User: The target is a GntR C-terminal domain-containing protein from Mesorhizobium.

Target sequence: MNMIVNIKSIDTRDSIFSRLDALIASRSPSPVAARIESRQLFSMAIADSCQADSLWGAVDAFHAHFDFMMQTIEINGADDPNLRILRTKCRFYLEQVEALCKSLSY

Starting minibinder: MSEREVFRELYQEFLEVYQKVLEGDADIEDLEEAYEELKEFAEESGDERLLRRARAALRALRREFR

A model of the two together, with the target as the first chain:
Amino acid sequence: MNMIVNIKSIDTRDSIFSRLDALIASRSPSPVAARIESRQLFSMAIADSCQADSLWGAVDAFHAHFDFMMQTIEINGADDPNLRILRTKCRFYLEQVEALCKSLSY
Amino acid sequence: MSEREVFRELYQEFLEVYQKVLEGDADIEDLEEAYEELKEFAEESGDERLLRRARAALRALRREFR
């Protein structure tokens, strides 16, 4: 079934941030695909409404930490105990982006 | 011990120092030293993938610690 209406729902900012949180939490990601998906999701979340340098800085910080986490999974495996701190950092930067988006969009 | 295995051990040490810095049990200089060991090994190996991995970790830390 074609989900054109659900594409609009999937593109909503709340849905996008929920998907990003799920990517952070995943215990069996495909690291290359996850990196690509995270960038696609942020591109959709901030395409039209957020022009502030602080927002772009927070997004860049998220991508740097998410790439670091995915790389650590590639090197050490998904059960590496050091992933806990990396997930915490990724969530921190995701929350900063969410807060900035809310503040900037009024 | 293979180059991949040595890199993994240096990478693990780097992550442990990072966690200690965040806990206040090490300082930025300790983290810089751990990174330099990882980077120097990757450079000496000639493996571009190892060097890219070391630089990706640095990129995250530069956003956090300037």
């Amino acid at each position: 079934m074609n989900m054109i209406v659900n594409i609009k729902s999937i593109d909503t900012r709340d849905s996008i941030f929920s998907r990003l949180d799920a990517l952070i939490a995943s215990r069996s990601p495909s690291p290359v695909a996850a990196r690509i998906e995270s960038r696609q999701l942020f591109s959709m979340a901030i395409a039209d409404s957020c022009q502030a340098d602080s927002l772009w800085g927070a997004v860049d910080a998220f991508h740097a930490h998410f790439d670091f986490m995915m790389q650590t999974i590639e090197i050490n495996g998904a059960d590496d105990p050091n992933l806990r701190i990396l997930r915490t950092k990724c969530r921190f930067y995701l929350e900063q982006v969410e807060a900035l988006c809310k503040s900037l969009s009024y | 011990m293979s180059e991949r295995e040595v890199f993994r051990e240096l990478y693990q040490e780097f992550l442990e120092v990072y966690q200690k810095v965040l806990e206040g049990d090490a300082d930025i200089e300790d983290l810089e030293e751990a990174y330099e060991e990882l980077k120097e090994f990757a450079e000496e190996s000639g493996d571009e993938r190892l060097l890219r991995r070391a630089r990706a970790a640095l990129r995250a830390l530069r956003r956090e610690f300037r």

Advisor: All structures and binding effects here are model predictions, not experimental findings.

User: As a first step, do the binder edits Leu50Val and Ala60Val push affinity up or down?

Advisor: Up, in the prediction, so this becomes the template, the best design so far. In helix 3, Val60 keeps alanine's contacts with target His65 and Phe68 but leaves target Ala64. Position 50 has no steady contact either way. Valine at 60 may fill the interface better, though neither edit is isolated.

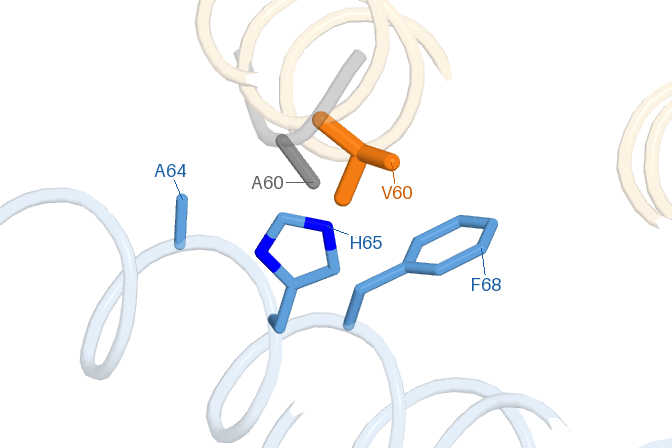
Ala60Val, with the old side chain gray, the new one orange, and target Ala64, His65 and Phe68 blue. These views use one predicted model apiece and draw its polar contacts as dashes; some don't hold up in repeat predictions, and the text doesn't count them.

User: Is complex formation favoured or disfavoured by Arg8Glu, Tyr11Trp, Arg53His and Glu64Arg?

Advisor: Strongly disfavoured in the model, which finds no reliable pose. The template stays. Its Tyr11, in helix 1, hydrogen-bonds to target Gln71 and Thr72, and its Glu64 pairs with target Lys89. Losing the hydroxyl or reversing that charge could hurt.

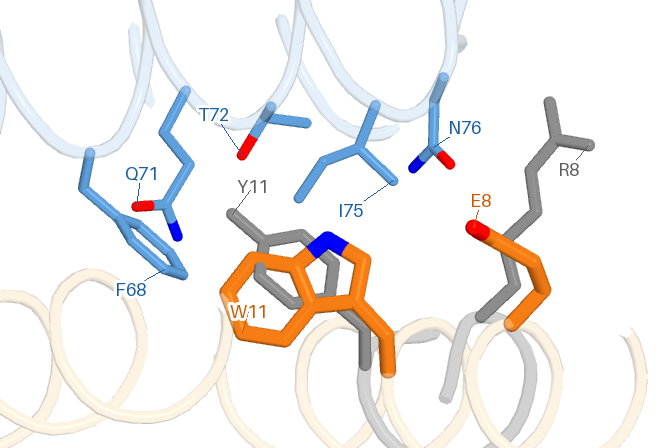
Tyr11Trp and Arg8Glu, laid onto the earlier pose, near target Gln71, Thr72 and Ile75.

User: Do Gln19Asn, Ala57Ser and Glu64Gln represent an improvement?

Advisor: No, a large predicted regression, with a shifted pose. Asn19 gains contact with target Ile85, but Ser57 trades packing against target Phe68 for a backbone hydrogen bond. Gln64 holds target Tyr93 while losing His65 and Lys89. Those losses may outweigh the gains.

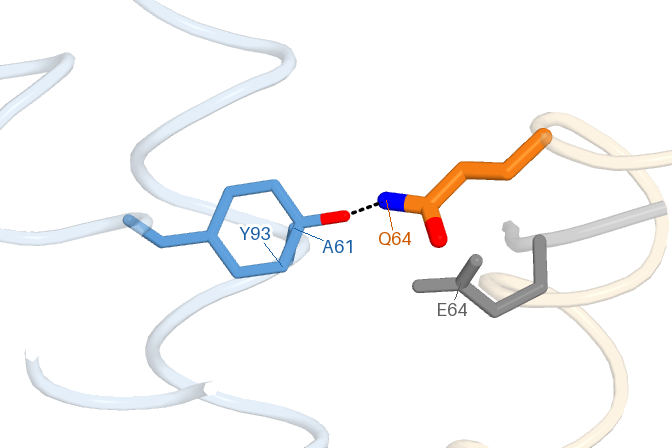
Glu64Gln near target Ala61 and Tyr93, with the old binder laid onto the new pose.

User: What's the verdict on Leu15Met, Leu22Met, Arg53Gln and Glu64Ala?

Advisor: Unfavourable, with much weaker predicted binding. The first three positions keep their partners, whereas the new alanine loses the hydrogen bonds to target His65 and Tyr93 and the salt bridge to Lys89. That makes Glu64Ala a suspect, without proving it responsible.

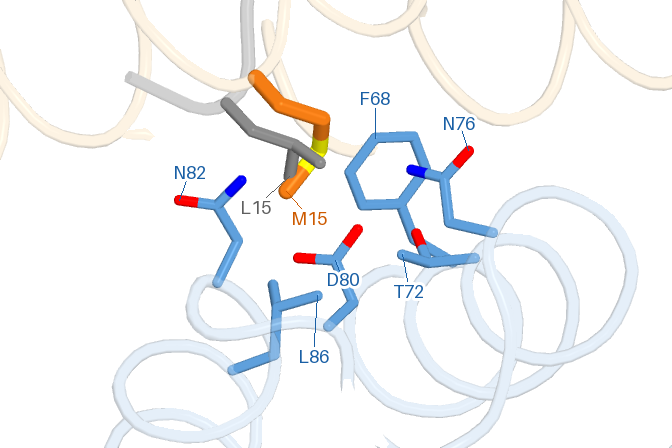
Leu15Met among target Phe68, Asn82 and Leu86.

User: Is the version with Tyr11Trp, Leu22Phe and Val60Ala a better binder than the template?

Advisor: No, it's predicted to be far poorer, with no trustworthy pose. The larger rings may not fit where Tyr11 meets target Gln71 and Thr72 and where Leu22 meets target Ile85, and position 60 loses bulk beside target His65.

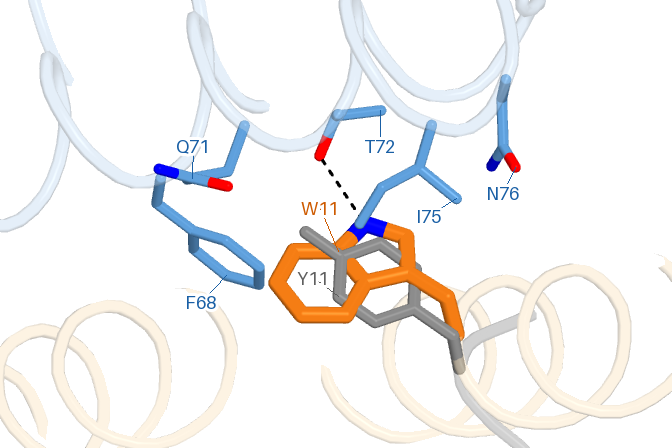
Tyr11Trp with target Phe68, Gln71, Thr72 and Ile75.

User: Do Ala34Val, Ala57Val and Leu58Ile move affinity up or down?

Advisor: Up, by the model, and this step supplies the new template. Val57 reaches target His65 as well as Phe68, plausibly covering those rings more fully than alanine. Positions 34, in helix 2, and 58 make no lasting target contact but might contribute through the binder's fold.

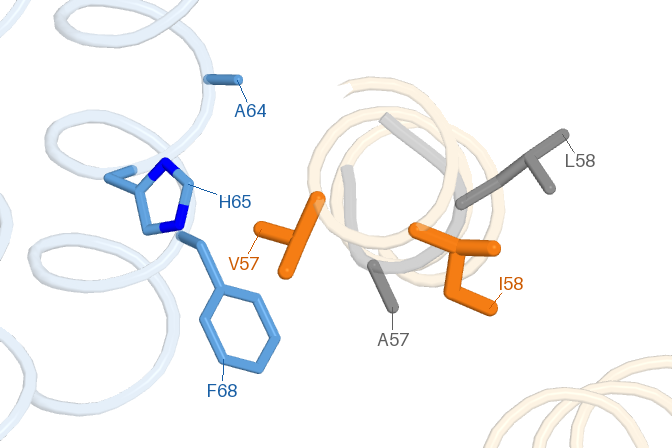
Ala57Val and Leu58Ile with target Ala64, His65 and Phe68, the old binder laid onto the new pose.

User: Do Arg49Tyr, Arg53Gln, Arg59Gly and Glu64Gln favour or disfavour the complex?

Advisor: They're predicted to disfavour it, so none is kept. Tyr49 gains a hydrogen bond to target Arg35, but position 53 loses one to target Gln71, and Gly59 gives up the salt bridge to target Asp60. Glycine may also loosen helix 3.

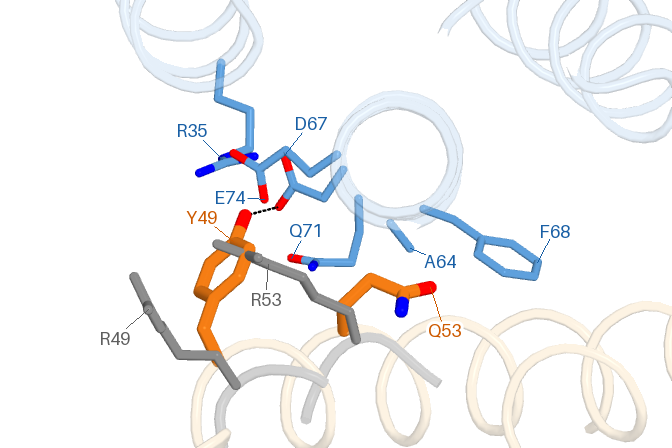
Arg53Gln and Arg49Tyr near target Arg35, Asp67 and Gln71.

User: Is the variant with Phe14Tyr, Leu15Met, Ala54Phe and Glu64Gln an improvement?

Advisor: No; computed binding is about the same, and the template stands. Tyr14 and Met15 stay against target Phe68, and Phe54 joins them, perhaps offsetting Tyr11's lost hydrogen bond to target Gln71. Gln64 still bonds to target Tyr93, so a charge there seems dispensable in this setting.

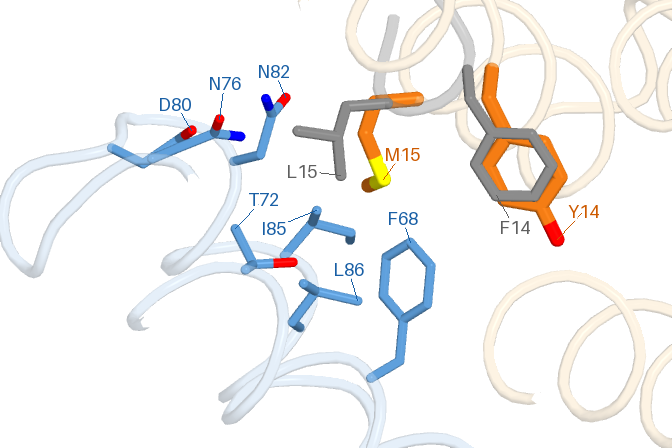
Leu15Met and Phe14Tyr near target Phe68, Asn82 and Leu86.

User: What's the verdict on Gln19Ser, Glu48Asp, Arg49Glu and Ala54Leu?

Advisor: Favourable: predicted binding improves, and all four edits enter the template. Leu54, in helix 3, rests against target Phe68, which alanine only grazes. Positions 19, 48 and 49 have little or no target contact before or after, so the added hydrophobic packing is a plausible, though unisolated, cause.

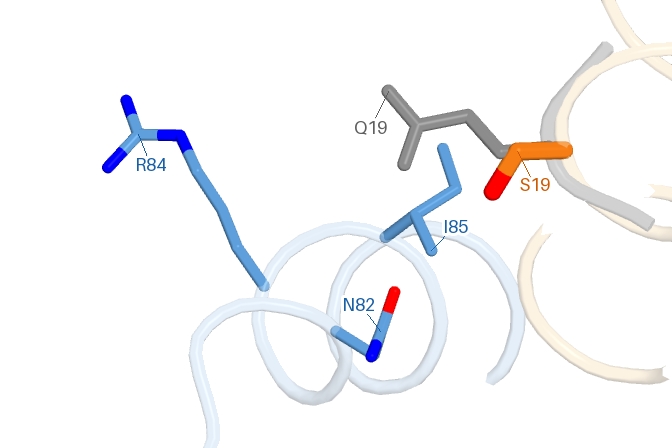
Gln19Ser near target Asn82, Arg84 and Ile85.

User: Do Phe14Tyr, Leu15Phe, Arg53Ile and Val57Tyr make a better binder?

Advisor: No, a much poorer one in the model. All four new side chains touch target Phe68, but hydrogen bonds disappear from binder positions 12, 18 and 53 to target Asn76, His65 and Gln71, respectively. Crowding around the ring may displace those polar pairs.

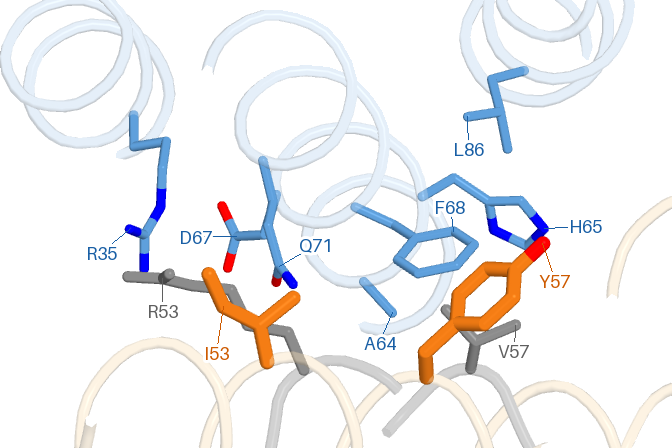
Arg53Ile and Val57Tyr near target Arg35, His65, Phe68 and Gln71.

User: Which way do Phe14Met, Tyr18Val and Glu64Gln push affinity?

Advisor: Sharply down, in the prediction, and the binder sits differently. Met14 leaves target Phe68, Val18 loses tyrosine's hold on target His65, Phe68 and Leu86, and Gln64 moves from target Tyr93 to Gln71. The two helix 1 rings probably help set the pose.

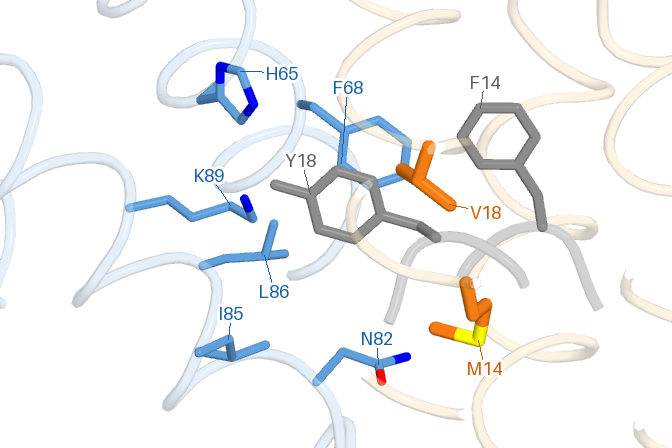
Tyr18Val and Phe14Met with target His65, Phe68, Asn82 and Leu86.

User: Is complex formation favoured by Val50Ile, Ala56Ser, Val57Ala and Glu64Met?

Advisor: It's predicted to be heavily disfavoured, and the pose moves. Ile50 loses target Gln71, Ala57 only brushes target Phe68, and Met64 leaves target Tyr93. The faint contacts of Ser56 apparently cannot compensate.

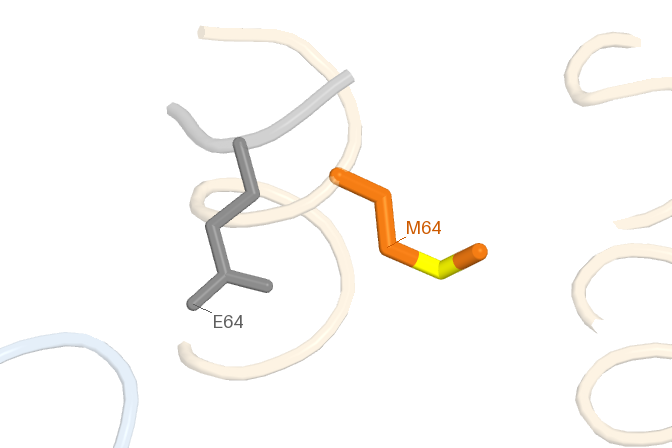
Glu64Met, with the old binder laid onto the new pose and no target residue close enough to draw.

User: Does a step with Leu22Ala, Leu54Phe, Arg63His and Glu64Met improve binding?

Advisor: No, it's a modelled regression, with a displaced pose. Positions 22, 54 and 64 let go of target Lys89, Phe68 and Tyr93, respectively, and His63 replaces a salt bridge to target Asp60 with a hydrogen bond. Any of these could contribute.

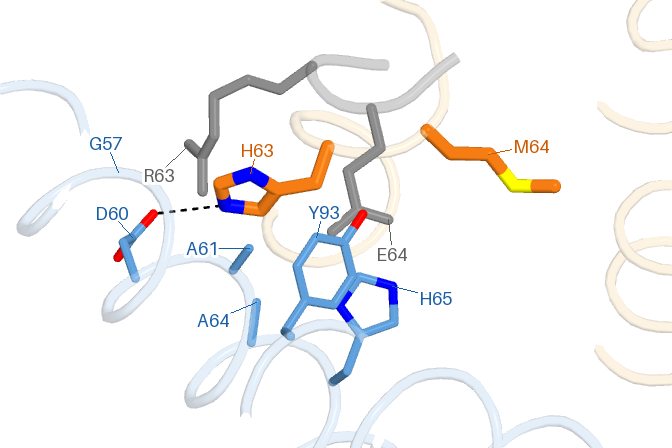
Arg63His and Glu64Met with target Asp60, Ala61 and Tyr93, the old binder laid onto the new pose.

User: What's the verdict on Glu49Leu and Leu54His?

Advisor: Neutral. Predicted binding is essentially unchanged, as is the template. Position 49 still only skims target Gln71, and His54 keeps leucine's contact with target Phe68, suggesting that either side chain can cover that spot.

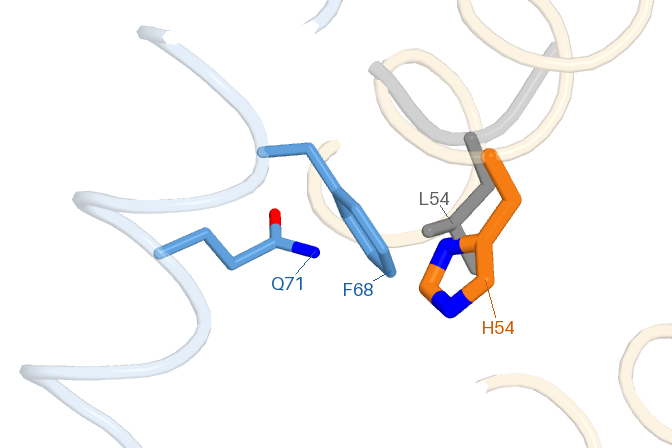
Leu54His near target Phe68 and Gln71.

User: Is the version with Val50Ser and Val60Trp better than the template?

Advisor: No, it's expected to be poorer. Ser50 adds a hydrogen bond to target Gln71, and Trp60 extends to target Gly57 and Asp60, but binder Tyr18 loses target His65 and binder Arg8 loses its bond to target Ile75's backbone. Tryptophan may be too bulky here.

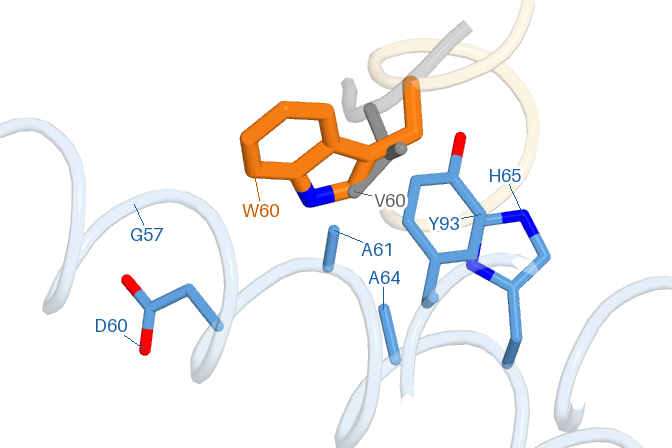
Val60Trp near target Gly57, Asp60, Ala61 and His65.

User: Do Tyr11Trp, Tyr18Arg and Leu22Lys raise or lower affinity?

Advisor: They lower predicted affinity greatly, leaving no dependable pose. Two hydrogen-bonding tyrosines go, and positive charges replace side chains lying against target Ile85, Leu86 and Lys89. Every variant carrying Tyr11Trp lacks a reliable pose, which casts suspicion on it, although it never appears alone.

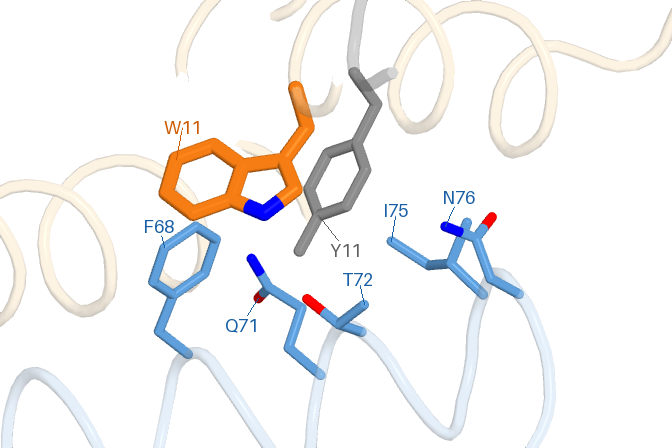
Tyr11Trp, laid onto the earlier pose, near target Phe68, Gln71, Thr72 and Ile75.

User: Which design is best overall, and what does this target want?

Advisor: The current template, predicted to bind far better than the start. It carries Gln19Ser, Ala34Val, Glu48Asp, Arg49Glu, Leu50Val, Ala54Leu, Ala57Val, Leu58Ile and Ala60Val.

Final sequence: MSEREVFRELYQEFLEVYSKVLEGDADIEDLEEVYEELKEFAEESGDDEVLRRLRAVIRVLRREFR

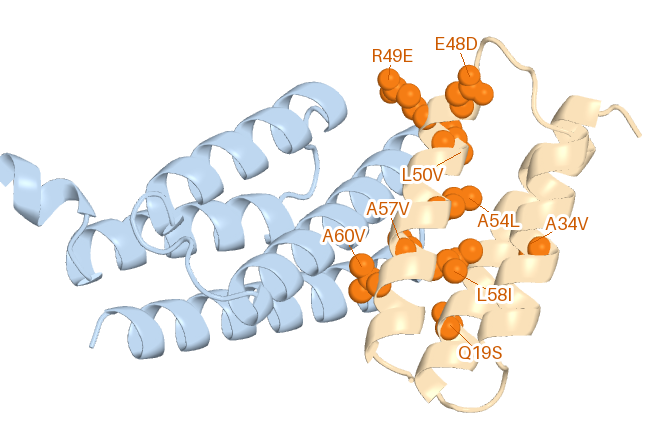
The final complex, with the target pale blue, the binder pale orange and side chains that differ from the start as orange spheres.

The predictions favour hydrophobic cover for target Phe68 from binder Phe14, Leu15, Tyr18, Leu54 and Val57, with Val60 against target His65 and Leu22 against target Ile85. Each improving step includes a change from alanine to valine or leucine on the binding face of helix 3, always alongside other edits.

Around that patch, they favour polar partners: Tyr11 for target Gln71 and Thr72, Gln12 for target Asn76, Tyr18 for target His65, Arg53 for target Gln71, Arg59 and Arg63 for target Asp60, and a side chain at binder position 64 that can hydrogen-bond to target Tyr93.

They disfavour combinations that put tryptophan at binder position 11 or 60, remove the ring at 18, shrink or greatly enlarge Val57, or make position 64 nonpolar or positive.